# Fitting a nanobody to a YraN family protein

A surface that mixes charges, hydrophobic side chains and exposed backbone poses a difficult problem: each needs a different partner, yet one binder loop may have to serve them all. The target here, a YraN family protein from Sneathiella, offered such a site, and a nanobody engaged it through CDR3. Every structure and judgment of binding below came from prediction rather than experiment.

Target sequence: MTADQLESKRLHFKKGQRAETVAAFYLRLKGYRIVARQLKTPQGEIDIIAKKGQTLIAVEVKFRPSLEEGLLAVSQLQQQRISRALCNLTAKKSQYSQMDLRHDVIVVRNFKSRPIHVKNAW

Starting nanobody: QVQLVESGGGSVQAGGSLRLSCAASGYTSSLNILGWFRQAPGKEREGVAALSKLLGTTYYADSVKGRFTVSLDNAKNTVYLQMNSLKPEDTALYYCAADPDVSLQMLRPNVYDYWGQGTQVTVSA

The predicted pose of the binder on its target:
């Protein structure tokens, strides 16, 4: 990996962290309570876990120029890992065991436009 | 901040037609997906029909395809469900639902933040 390639990856990582913070703020504005961020489990990592009413959501945050590119950036394997991680969380914490589960994507296209929230993305 | 009110329910004999209306008021300019759901006694609420303004698509449950049509009058902030060739199995409390976000699965109830109170449809044999 060249030095230019390494710097490019560092910039994408920083934008990804900023995008996640924007997404979390956007969710709070919509009435969600953030349960966890960057939750790491043996099954996988979940960017944001939030709840509203009887619904518990796992949110994958993508920083991409368009909705379509954001959705395409979530592989089937990553979807399966996130789903297993969310299910395992509900098995471990009784306060979540009866909640309705949902898997969402938030696409942050830039830091000036409103994020696009895709409910039940898988 | 968004209120949904259904109307047009009633009793009809099998083979008949009804048109349900759902008037939206409040902060309606942000709404994107609009759907119709139904719940029969002792059963879970199920998606019937939905449309997305952003995606320009409509979606129907298999049980109603070809018989029901969802449509939107943006000027009146009103979504309609035209129900033709009604069957006794269509008897249920029908709900209007709306949400400002996008969904790839618009017939799932947990997508929608805003709900109406429901209008009863009864189809007799």
């Amino acid at each position: 990996m060249t030095a230019d390639q390494l710097e490019s990856k560092r910039l994408h990582f920083k934008k990804g962290q900023r995008a996640e913070t924007v997404a979390a703020f956007y969710l709070r504005l919509k009435g969600y309570r953030i349960v966890a961020r960057q939750l790491k489990t043996p099954q996988g990592e979940i960017d944001i876990i939030a709840k509203k009413g009887q619904t518990l959501i796992a949110v994958e945050v993508k920083f991409r120029p368009s909705l379509e590119e954001g959705l395409l950036a979530v592989s089937q394997l990553q979807q399966q890992r996130i789903s297993r991680a969310l299910c395992n969380l509900t098995a471990k914490k009784s306060q979540y065991s009866q909640m309705d589960l949902r898997h969402d994507v938030i696409v942050v296209r830039n830091f000036k436009s409103r994020p696009i929230h895709v409910k039940n993305a898988w | 901040q968004v209120q949904l009110v259904e109307s047009g329910g009633g009793s009809v004999q099998a083979g008949g037609s009804l048109r349900l209306s759902c008037a939206a008021s409040g902060y309606t300019s942000s709404l994107n997906i609009l759907g119709w759901f139904r719940q029969a006694p002792g059963k879970e609420r199920e998606g019937v029909a939905a449309l997305s303004k952003l995606l320009g698509t409509t979606y129907y449950a298999d049980s109603v395809k070809g018989r029901f049509t969802v449509s939107l009058d943006n000027a009146k902030n009103t979504v309609y469900l035209q129900m033709n060739s009604l069957k006794p199995e269509d008897t249920a409390l029908y709900y209007c639902a709306a949400d400002p976000d996008v969904s790839l699965q618009m017939l799932r109830p947990n997508v929608y933040d805003y709900w109406g109170q429901g209008t009863q449809v009864t189809v007799s044999a």

Residues are numbered sequentially along each chain, not by an antibody scheme. Each trial was built on and compared with the best design so far, called the working design.

## 1. Asn110Leu + Val111Asn

Once Asn110Leu + Val111Asn was in place, the binder was predicted to bind far more loosely. In CDR3, Asn110 had hydrogen-bonded to the target's Asp100, Arg102 and Asn120, while Val111 packed against target Lys119 and Asn120. Swapping their polar and hydrophobic characters may have mismatched both, but the variant had no reliable pose to inspect.

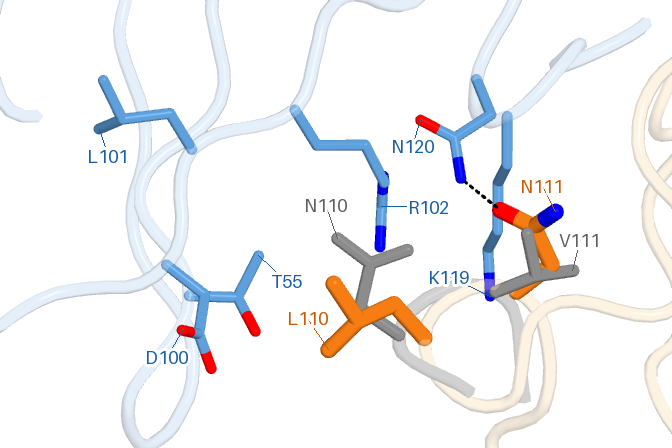
Asn110Leu + Val111Asn near target Asp100, Arg102, Lys119 and Asn120, with old side chains gray, new ones orange and target residues blue. Only one of the repeated predictions is pictured each time, with dashes for its possible hydrogen bonds; the discussion ignores those that don't recur across predictions.

## 2. Arg108Ser + Asn110Ser

In the computational screen, Arg108Ser + Asn110Ser was predicted to weaken binding. CDR3 position 108 only grazed target Asn120 before and after. Ser110 kept a hydrogen bond to Asn120 but lost target Asp100 and Arg102, perhaps because serine was too short.

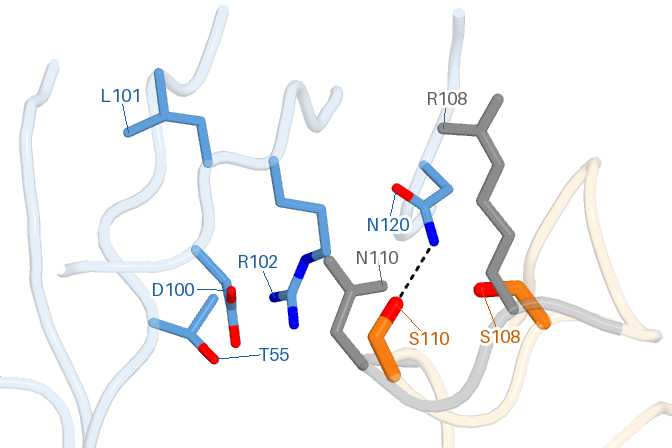
Arg108Ser + Asn110Ser near target Asp100, Arg102 and Asn120.

## 3. Asp101Gly + Asn110Thr

Benchmarked against the working design, Asp101Gly + Asn110Thr ranked far lower for predicted binding. The binder's Asp101, in CDR3, had formed salt bridges with target Lys30 and Lys119, which glycine could not supply. With Asn110 also changed and the pose uncertain, blame could not be divided.

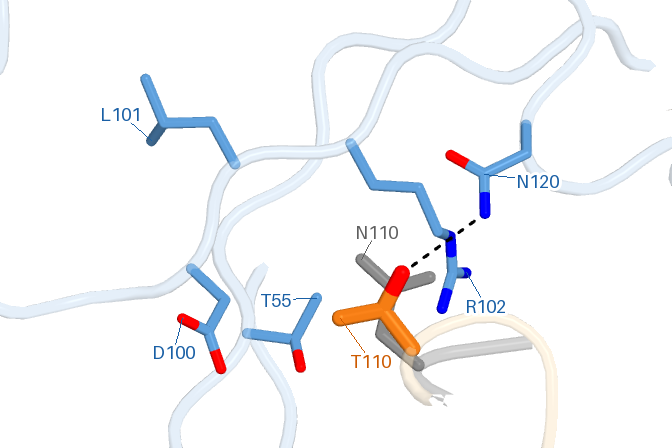
Asn110Thr near target Asp100, Arg102 and Asn120.

## 4. Val102Ala + Asn110Glu

With Val102Ala + Asn110Glu, the binder was expected to hold the target more loosely. Like valine, Ala102 in CDR3 paired its backbone with target His117 and Lys119 and packed on Val118. Glu110 merely brushed target Asn120, possibly repelled by the target's Asp100. Despite new packing on target Leu67 and Leu71, the binder's Asp113 lost its salt bridge to Lys52.

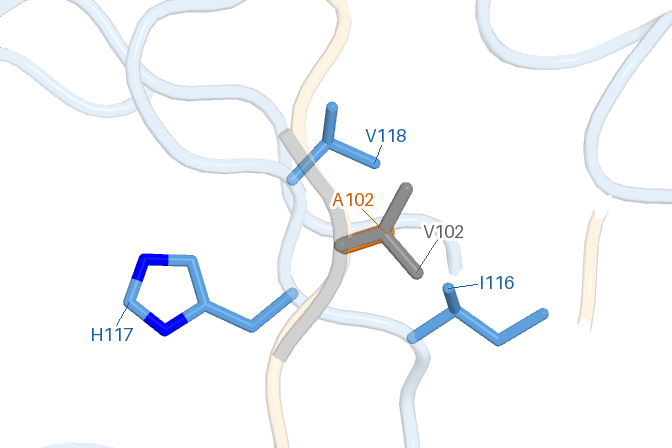
Val102Ala near target Ile116, His117 and Val118.

## 5. Leu54Arg + Leu104Ile

The screen predicted that Leu54Arg + Leu104Ile would strengthen binding, and this became the working design. In CDR3, Leu104 had packed on target Ala121; isoleucine, branching nearer the backbone, reached Val118 too. In CDR2, Arg54 grazed target Ile116, where leucine had made no lasting contact. Broader packing plausibly outweighed a lost hydrogen bond from binder Gln105 to target Asn120, though neither replacement was tested alone.

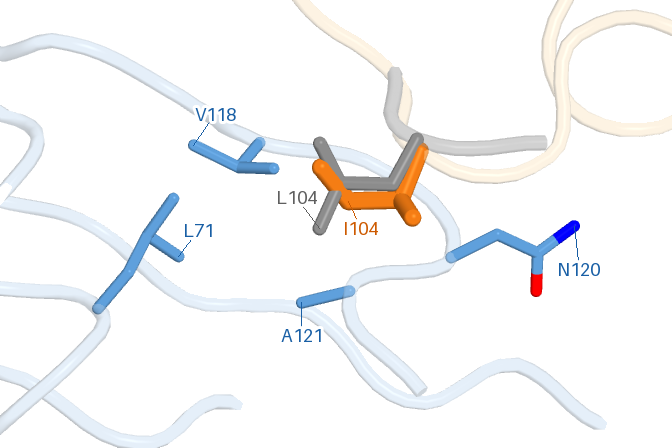
Leu104Ile near target Leu71, Val118 and Ala121.

## 6. Asp101Arg + Val111Gln

Against the new working design, Asp101Arg + Val111Gln ranked far lower for computed binding and gave no trustworthy pose. Arginine put a positive charge where aspartate had paired with target Lys30 and Lys119, so repulsion was a likely factor. Glutamine also replaced the compact valine lying against Lys119.

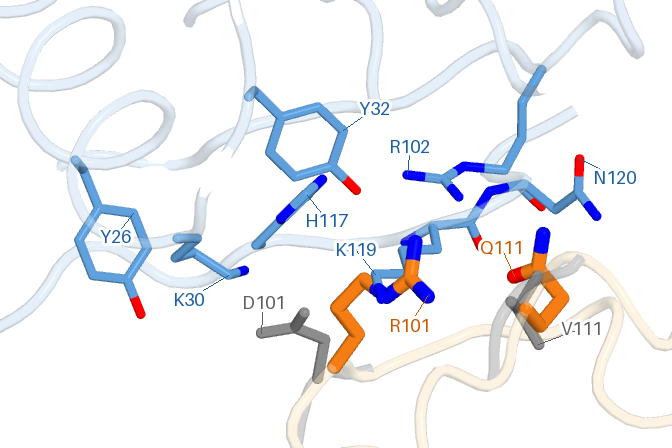
Asp101Arg + Val111Gln laid onto the earlier design's pose, near target Lys30, His117, Lys119 and Asn120.

## 7. Ser103Pro + Ile104Val

Once Ser103Pro + Ile104Val was introduced, modelled binding became much looser, and no dependable pose emerged. Ser103, in CDR3, had hydrogen-bonded to the backbone of target Lys119, and Ile104 had covered target Val118 and Ala121. Proline may have distorted this stretch, while valine offered less packing surface.

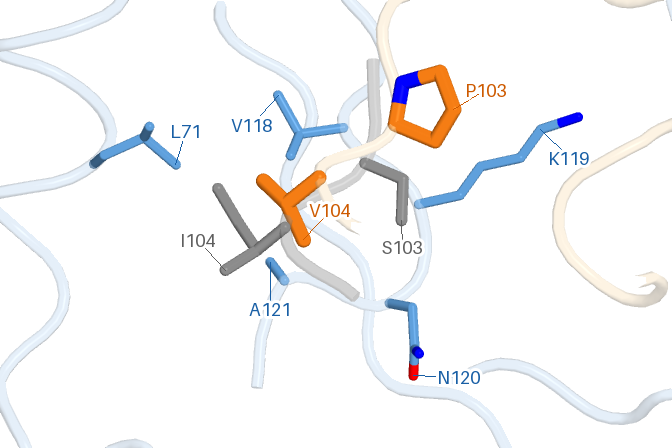
Ser103Pro + Ile104Val near target Val118, Lys119 and Ala121.

## 8. Val111Trp + Asp113Trp

In the screen, Val111Trp + Asp113Trp was predicted to weaken binding severely. Asp113, in CDR3, had formed salt bridges with target Lys52 and Lys119. Two bulky rings removed that charge and may have crowded Lys119, although the variant could not be placed with confidence.

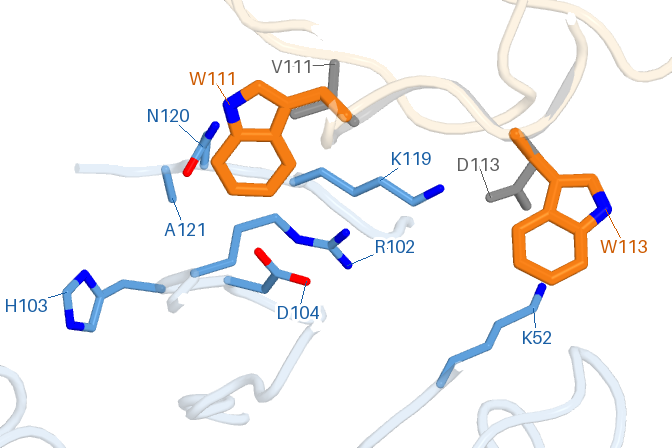
Val111Trp + Asp113Trp laid onto the earlier design's pose, near target Lys52, Lys119 and Asn120.

## 9. Val111Pro

Compared with the working design, Val111Pro ranked lower for predicted binding. Proline kept the packing and backbone hydrogen bond to target Lys119 but no longer packed on Asn120. Binder Ile104 gained contact with target Leu71, while Asn110 lost its hydrogen bond to target Asp100, suggesting that the ring shifted the loop.

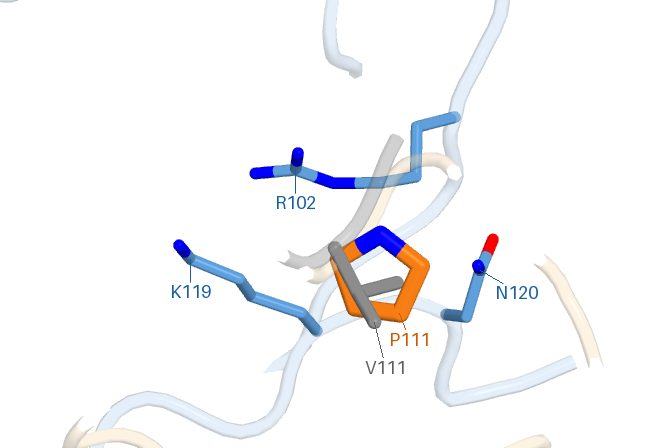
Val111Pro near target Arg102, Lys119 and Asn120.

## 10. Ser103Ala

With Ser103Ala in place, the binder was predicted to bind more tightly, and the replacement was carried forward. Alanine traded serine's hydrogen bond for packing on target Lys119. New backbone-to-backbone hydrogen bonds joined binder Ile104 to Lys119 and Gln105 to target Asn120, although Asn110 lost its bond to Asn120. Removing the hydroxyl apparently let the two main chains pair more fully.

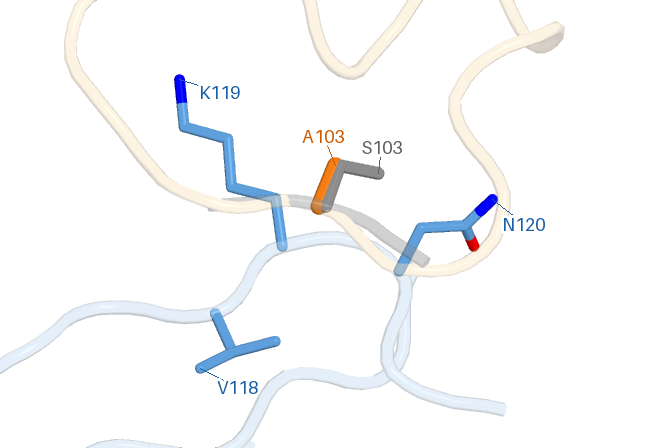
Ser103Ala near target Val118, Lys119 and Asn120.

## 11. Leu55Phe + Arg108Leu

The screen predicted weaker binding for Leu55Phe + Arg108Leu. In CDR2, Phe55 packed on target Leu67, which leucine had only brushed. Leu108 lacked the hydrogen bond Arg108 had by then formed to target Asn120. Binder Gln105 also lost its backbone bonds to Asn120, and Asn110 its bond to target Asp100, so the added packing seemed not to repay the wider disturbance.

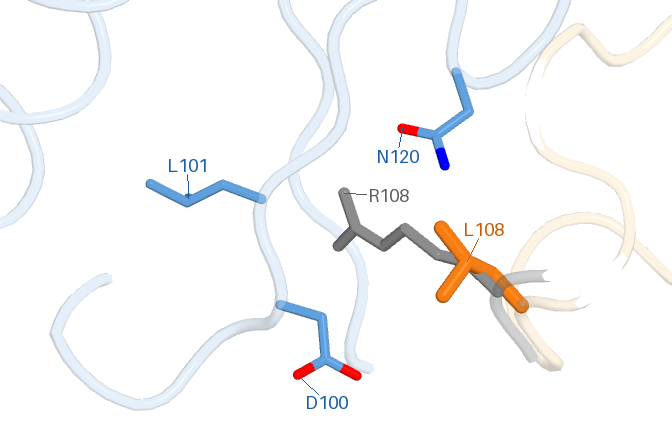
Arg108Leu near target Asp100, Leu101 and Asn120.

## 12. Arg54Asn + Asp99Tyr

Benchmarked against the working design, Arg54Asn + Asp99Tyr ranked far lower for modelled binding. Asn54 gave up arginine's packing on target Ile116. In CDR3, Tyr99 still packed on target Lys119 and hydrogen-bonded to the His117 backbone, but aspartate's salt bridge to Lys119 was gone. Binder Asp101 also lost its bridge to target Lys30, so poorer charge pairing probably contributed.

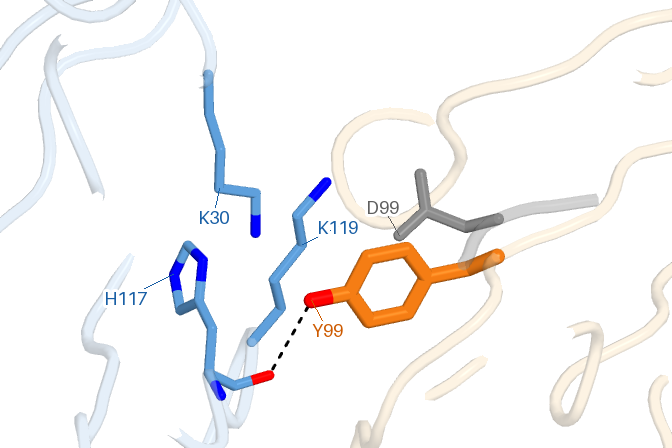
Asp99Tyr near target Lys30, His117 and Lys119.

## 13. Val102Pro + Arg108Ser

Once Val102Pro + Arg108Ser was introduced, the binder was expected to bind more tightly, and it became the working design. Proline, lacking an amide hydrogen, lost the backbone bond to target His117 but kept the one to Lys119 and packed on both His117 and Val118. Ser108 gave up the hydrogen bond to target Asn120, while binder Gln105 gained packing on target Trp122. The ring may have steadied the loop, but the two replacements shared the credit.

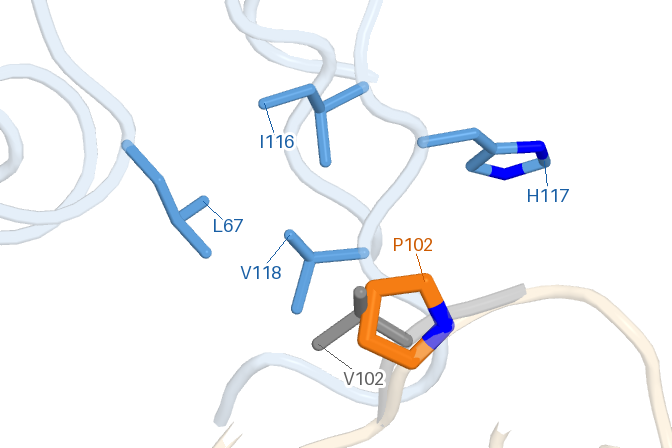
Val102Pro near target Ile116, His117 and Val118.

## 14. Asn110Tyr

In the screen, Asn110Tyr was predicted to weaken binding sharply. Asn110 had by then packed on target Thr55. Tyrosine instead packed on and hydrogen-bonded to target Asp100, keeping the backbone bond to Arg102. These contacts did not explain so large a drop.

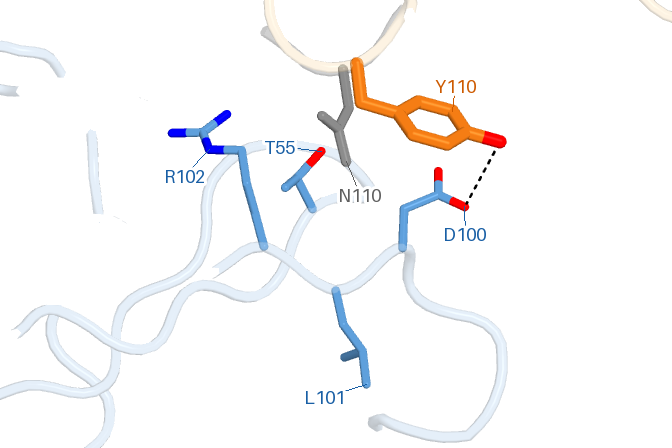
Asn110Tyr near target Thr55, Asp100 and Arg102.

## 15. Pro102Tyr

Against the working design, Pro102Tyr ranked about equally for predicted binding, and proline stayed. Tyrosine restored the backbone bond to target His117 and packed on Leu67, Ile116 and Val118. Packing on His117 was lost, as was binder Gln105's on target Trp122, so gains and losses apparently balanced.

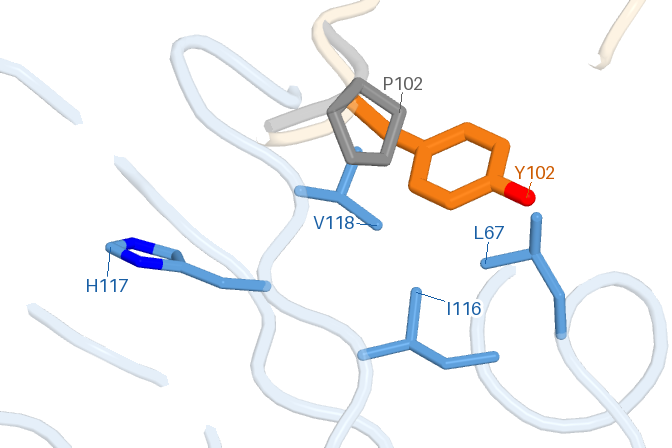
Pro102Tyr near target Leu67, Ile116, His117 and Val118.

## What this target wants from a binder

The best design came from trial 13 and carried Leu54Arg + Val102Pro + Ser103Ala + Leu104Ile + Arg108Ser. Its interface was modelled with confidence, and its predicted binding was far better than the starting nanobody's.

Final sequence: QVQLVESGGGSVQAGGSLRLSCAASGYTSSLNILGWFRQAPGKEREGVAALSKRLGTTYYADSVKGRFTVSLDNAKNTVYLQMNSLKPEDTALYYCAADPDPAIQMLSPNVYDYWGQGTQVTVSA

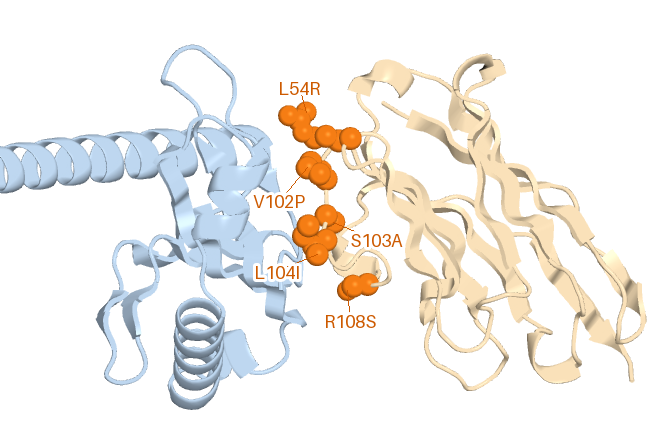
The final complex, with the target pale blue, the binder pale orange and side chains that differ from the start as orange spheres.

The predictions favored a CDR3 built around target Lys119. Binder Asp99, Asp101 and Asp113 all formed salt bridges with it, and the latter two also reached target Lys30 and Lys52, respectively. Every variant lacking one of these aspartates fared far worse, though each carried a second replacement.

They also favored backbone pairing between binder positions 102 to 105 and target Lys119 and Asn120, supported by hydrophobic packing. Proline or tyrosine suited position 102, small nonpolar alanine suited 103, and isoleucine at 104 covered target Val118 and Ala121. Gln105 added packing on target Asn120 and Trp122.

Finally, the predictions favored keeping the binder's modestly sized Asn110 and compact, hydrophobic Val111, since every variant altering either ranked lower. They argued against removing the acidic groups, placing tyrosine at 110 or proline at 111, and accepting a new contact at the expense of those around it.